The target was dihydrofolate reductase: MFIMIGAMSKNNCVGKNNSLPWNIPSDLQFFKQNTERKTVIMGWNTYISLHQRPLPNRENIVLVKDDFQVDDLRGYKTDGFLFLTYGEIIDYELSMPEMEFFVIGGPKTWDLFRGKYDKAIISRVQVDIEDGDAFVADRCFEGLVLRNSVHPPNELDIVNDDYRYMIWYYQKK

The starting design was a 75-residue minibinder: MSLSSFAYIQQNAADIFRSPSFWEYLFPNYGGYMSDETKEKLKKLSEKVKKGEFTEEDVEEAKENFVDVILEVLS

All structures and binding outcomes described here were computed, not measured.

The site offered a hydrophobic patch of target Leu28, Phe31, Leu55 and Ile104, a largely loop region from Gly15 to Trp22, and basic groups at Lys32, Arg53 and Arg58. The binder engaged it mainly through helices 1, 2 and 4. Each step edited the current lead, initially the starting design.

The first step changed binder Ala7 to Val and Gln10 to Asn in helix 1. Ala7 had grazed target Thr46 and Ser49, while Gln10 had packed against Ser49 and hydrogen-bonded to its backbone. The pair had no appreciable effect on predicted binding and was set aside. Val7 packed against both target residues, while Asn10 kept only the hydrogen bond, so gains and losses may have balanced.

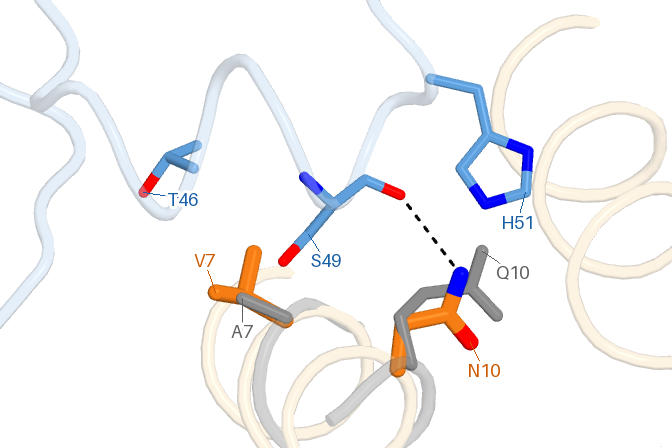
Ala7 to Val and Gln10 to Asn near target Thr46 and Ser49, with old side chains gray, new ones orange and target residues blue. Throughout, dashed lines are the polar contacts of just the one model drawn; a bond that most other predictions lack is treated as absent in the text.

Next, binder Gln10 to Tyr altered the same partner of target Ser49. Relative to the current lead, this weakened the modelled association. Tyr10 found no stable contact, and binder Asp15 and Ile16 lost target Asn18. The ring probably could not reproduce the hydrogen bond that both amides had made.

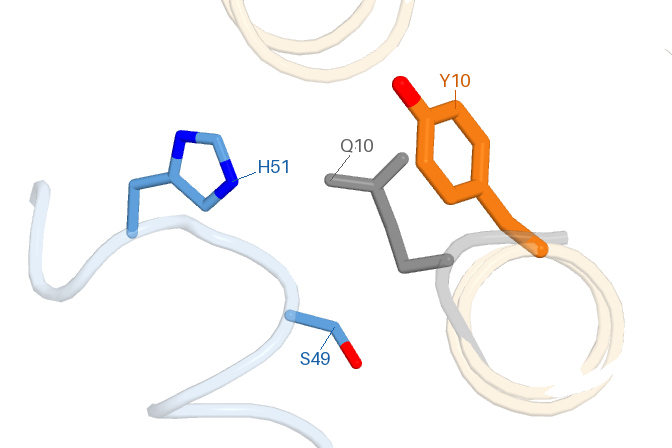
Gln10 to Tyr beside target Ser49 and His51.

Binder Tyr8 to Phe removed a helix 1 hydroxyl. The tyrosine had hydrogen-bonded to target Asp133 and the backbones of Lys16 and Asn18. The edit was judged neutral for predicted binding and was not kept. Phe8 lost those bonds but still lay against target Gly15, Lys16 and Asp133, suggesting that the ring supplied much of this position's value.

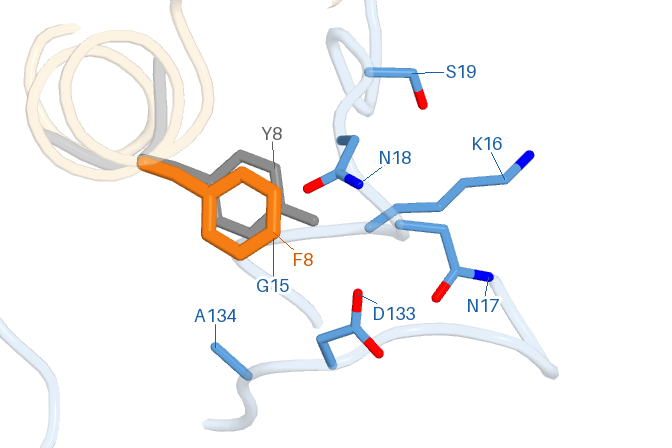
Tyr8 to Phe among target Gly15, Lys16, Asn18 and Asp133.

In helix 4, binder Leu74 to Tyr replaced a residue nestled among target Leu28, Phe31, Lys32, Leu55 and Pro56. Against the current lead, the variant was predicted to bind more weakly. Tyr74 kept most of these neighbours but traded packing with Lys32 for Arg58. The contacts did not clearly explain the loss, though the larger, rigid ring may have fitted less well.

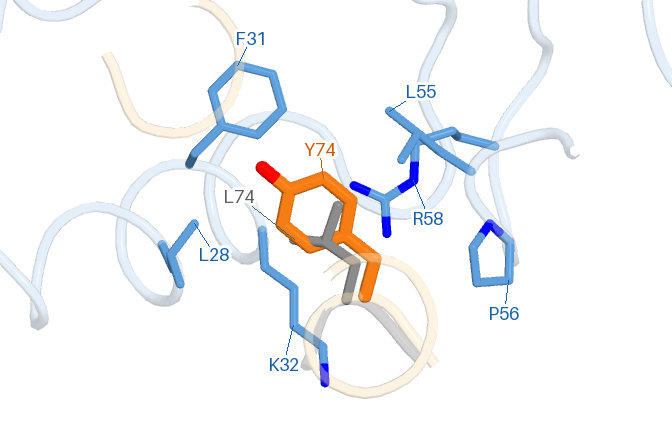
Leu74 to Tyr among target Phe31, Lys32, Leu55 and Arg58.

The following step combined binder Tyr8 to Phe and Leu74 to Tyr, altering the contacts around target Asp133 and Phe31 together. With both applied, binding was expected to weaken greatly. Phe8 retained only target Gly15, Tyr74 lacked packing with Phe31 and Lys32, and binder Asp15 and Ile16 left target Asn18. A hydroxyl that was dispensable alone may have mattered once a second anchor was disturbed.

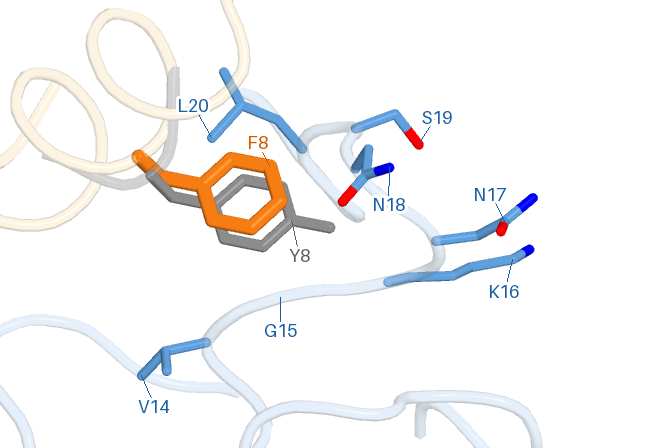
Tyr8 to Phe near target Gly15, Lys16 and Asn18.

Binder Tyr25 to Met, in helix 2, came with Lys63 to Ser, in helix 4. Tyr25 had rested on target Asn23 and Pro25, and Lys63 had scarcely reached His51. The pair improved predicted binding, and the variant became the current lead. Met25 contacted target Asn23, and Ser63 hydrogen-bonded to His51, while binder Glu64 lost its bonds to target His51 and Arg53. Serine may have suited the histidine better, but neither edit was tested alone.

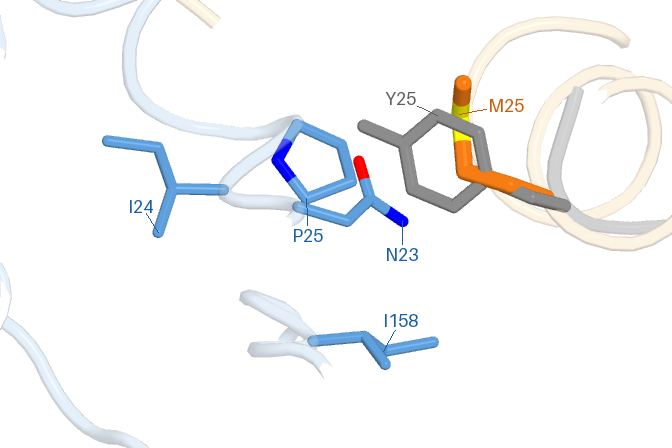
Tyr25 to Met beside target Asn23 and Pro25.

Binder Ala7 to Thr and Asn29 to Met followed. Ala7 had lain near target Thr46 and Ser49, and Asn29, in helix 2, against Pro25. Relative to the current lead, the modelled association was essentially unaltered, and neither edit was retained. Thr7 touched target Asn45 and hydrogen-bonded to Thr46, while Met29 stayed on Pro25. A new hydrogen bond may only repay the cost of displacing water.

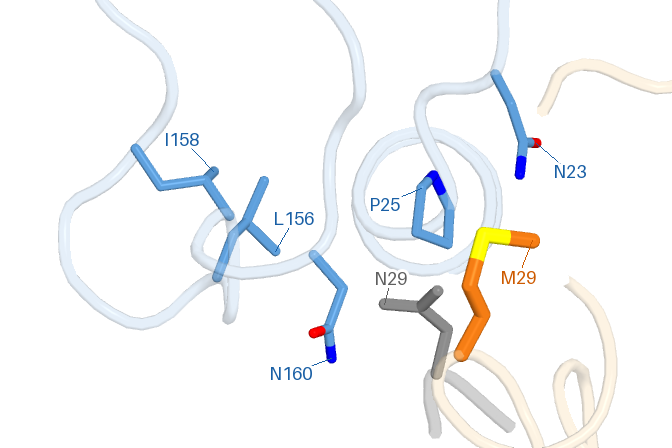
Asn29 to Met near target Asn23 and Pro25.

Another step made binder Phe6 to Tyr and Leu71 to Glu. Phe6, in helix 1, had contacted target Ser49 and Leu50, and Leu71, in helix 4, had contacted Arg53 and Leu55. The pair was a heavy loser for predicted binding. Glu71 exchanged its packing for a salt bridge to target Arg53, and Tyr6 took over binder Gln10's hydrogen bond to the target Ser49 backbone. Lost hydrophobic packing was a plausible cause, although the two effects could not be separated.

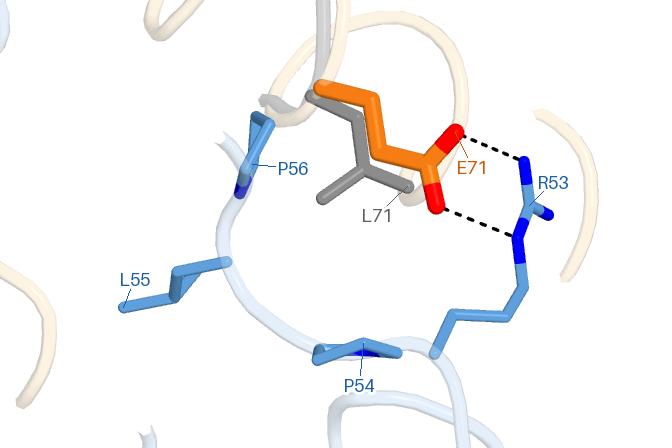
Leu71 to Glu beside target Arg53 and Leu55.

Binder Tyr30 to Phe and Val73 to Ala trimmed two neighbours of target Leu28, in helices 2 and 4. Tyr30 had also touched target Pro25 and hydrogen-bonded to its backbone. The variant and the current lead were predicted to bind about equally, so the lead stood. Phe30 kept only its packing with Pro25, and Ala73 still reached Leu28, suggesting that the removed atoms contributed little.

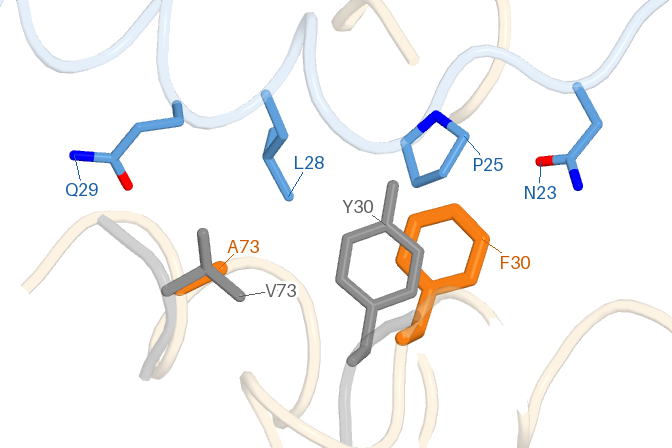
Tyr30 to Phe and Val73 to Ala near target Pro25 and Leu28.

Binder Tyr8 to Glu was then paired with Glu64 to Met. Tyr8 had bonded to target Lys16, Asn18 and Asp133, whereas Glu64, in helix 4, now only brushed His51 and Arg53. With these edits, binding was expected to weaken. Met64 packed against target His51, but Glu8 kept only Gly15 and sat close to Asp133. Repulsion between carboxylates and loss of the ring probably outweighed any gain.

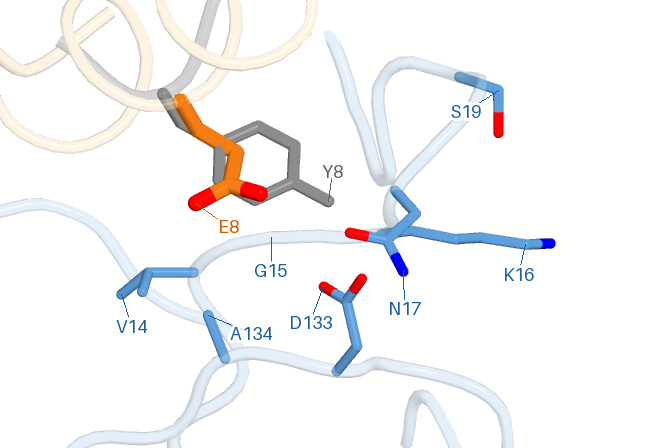
Tyr8 to Glu near target Gly15 and Asp133.

Binder Leu3 to Gly removed a helix 1 side chain that had leaned on target Phe31 and Ile104. The edit sharply weakened predicted binding. The binder shifted, Gly3 merely skimmed target Ile24 and Pro25, and binder Phe6 lost target Ser49 and Leu50. Leucine had probably anchored the helix, and glycine's flexibility may have added to the damage.

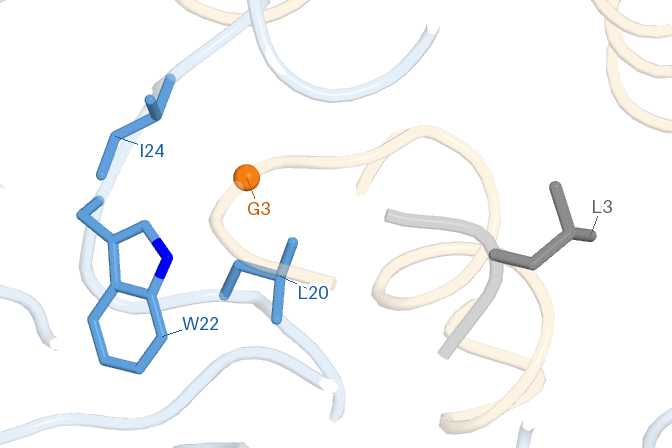
Leu3 to Gly near target Leu20, Trp22 and Ile24, with the old binder laid onto the new pose.

Binder Ser5 to Gln and Glu64 to Ser changed two residues with marginal contacts, the former to target Leu20 and Trp22, the latter to His51 and Arg53. Relative to the current lead, they strengthened the modelled association, and both were carried forward. From helix 1, Gln5 packed against target Val14, Leu20 and Trp22 and hydrogen-bonded to the Trp22 backbone, while Ser64 remained peripheral. Glutamine's longer reach offered a likely explanation, though no variant isolated it.

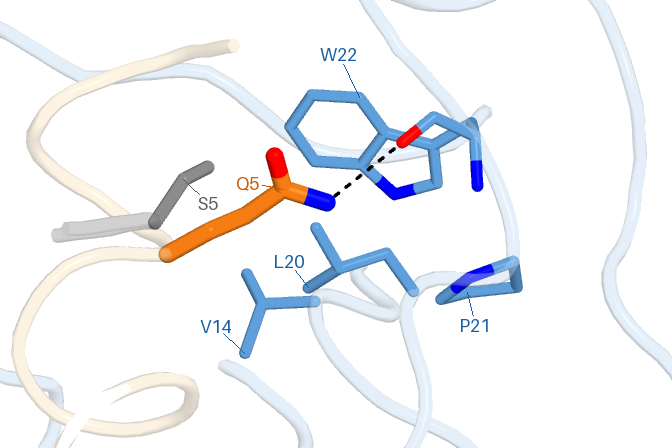
Ser5 to Gln among target Val14, Leu20 and Trp22.

Binder Ser4 to Pro replaced a residue that touched target Ala7 and hydrogen-bonded to its backbone. The edit counted as neutral for predicted binding and was dropped. Pro4 rested against target Trp110 instead. Proline is often tolerated at the start of a helix, as here, and its packing may have offset the missing bond.

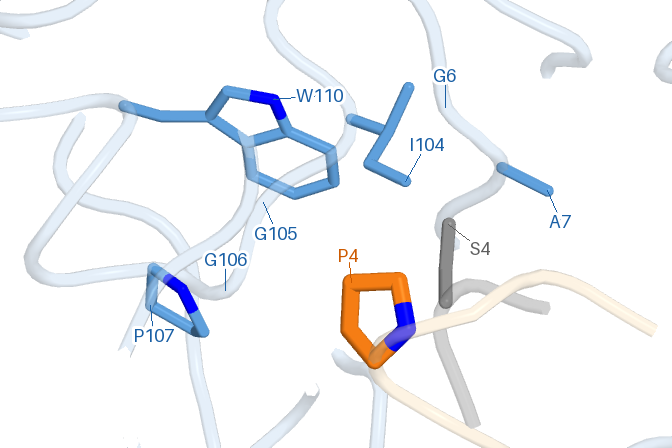
Ser4 to Pro near target Ala7 and Trp110.

Binder Ile16 to Gln accompanied Leu74 to Asp. Ile16, in helix 1, had touched target Asn18 and Ser19, and Leu74 had touched Phe31, Lys32, Leu55 and Pro56. The variant was computed to bind about as well as the current lead, which stayed. Gln16 hydrogen-bonded to the backbones of target Lys16 and Ser19, while Asp74 lost Phe31 and Leu55 but formed a salt bridge with Arg58. Polar bonds apparently compensated for hydrophobic contact.

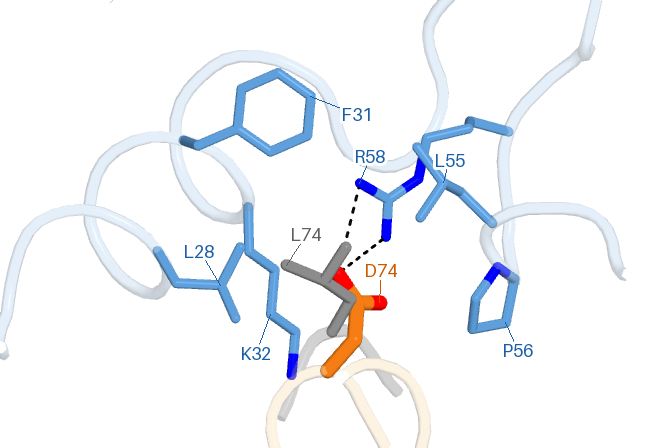
Leu74 to Asp among target Phe31, Lys32 and Arg58.

Binder Asn12 to Leu and Ile70 to Pro replaced residues contacting target Asn18 and Leu28, respectively. With both applied, binding was expected to be far weaker. The binder could not be placed reliably, so no new contacts could be read. Proline within helix 4 may have disrupted its backbone hydrogen bonding, though Leu12 in helix 1 could also have contributed.

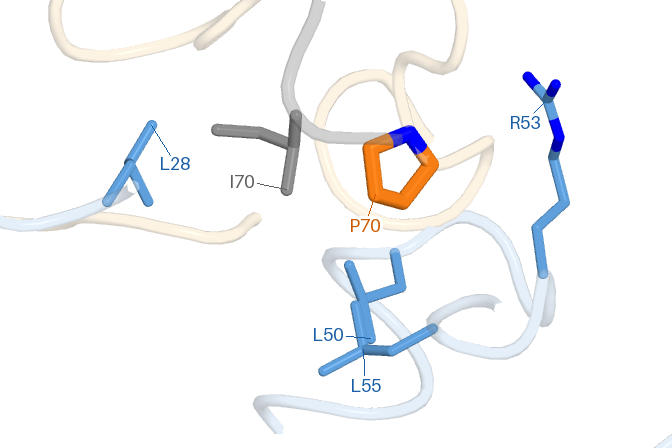
Ile70 to Pro near target Leu28 and Leu55, with the variant laid onto the earlier design's pose.

Binder Leu3 to Phe enlarged a side chain that, in the current lead, packed only against target Phe31. The edit improved predicted binding and was kept. Phe3 reached target Leu28, Phe31, Thr46, Leu55 and Ile104. The progression from glycine through leucine to phenylalanine suggested that this pocket rewarded being filled.

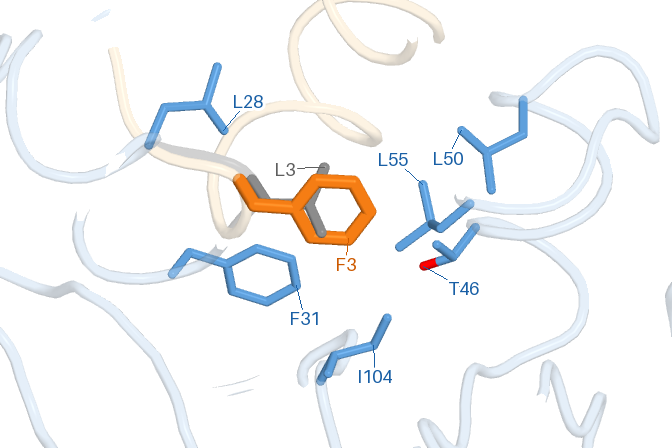
Leu3 to Phe among target Leu28, Phe31, Thr46, Leu55 and Ile104.

The best design thus carried Leu3 to Phe, Ser5 to Gln, Tyr25 to Met, Lys63 to Ser and Glu64 to Ser. Its interface was modelled with confidence, and its predicted binding was far better than that of the starting design.

Its sequence was: MSFSQFAYIQQNAADIFRSPSFWEMLFPNYGGYMSDETKEKLKKLSEKVKKGEFTEEDVEEASSNFVDVILEVLS

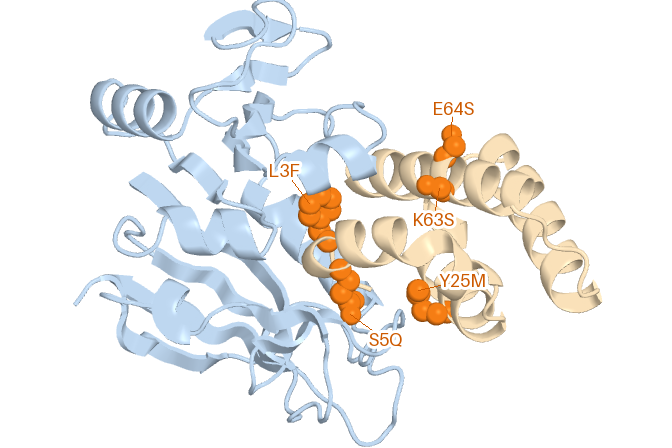
The final complex, with the target pale blue, the binder pale orange and side chains that differ from the start as orange spheres.

For this target, the predictions favored a large hydrophobic residue at binder position 3, an aromatic ring at 8, most safely tyrosine, and an amide at 10. With the caution due to paired edits, they also favored glutamine at 5 with serine at 64, methionine at 25 with serine at 63, and retaining Phe6 and Leu71. Position 74 accepted leucine, or aspartate when Gln16 accompanied it. The predictions argued against glycine at 3 and tyrosine at 10 or 74, and, less directly, against glutamate at 8 or 71 and proline inside helix 4. Overall, they favored filling the hydrophobic pocket while preserving the surrounding anchors, since extra polar bonds did not reliably help.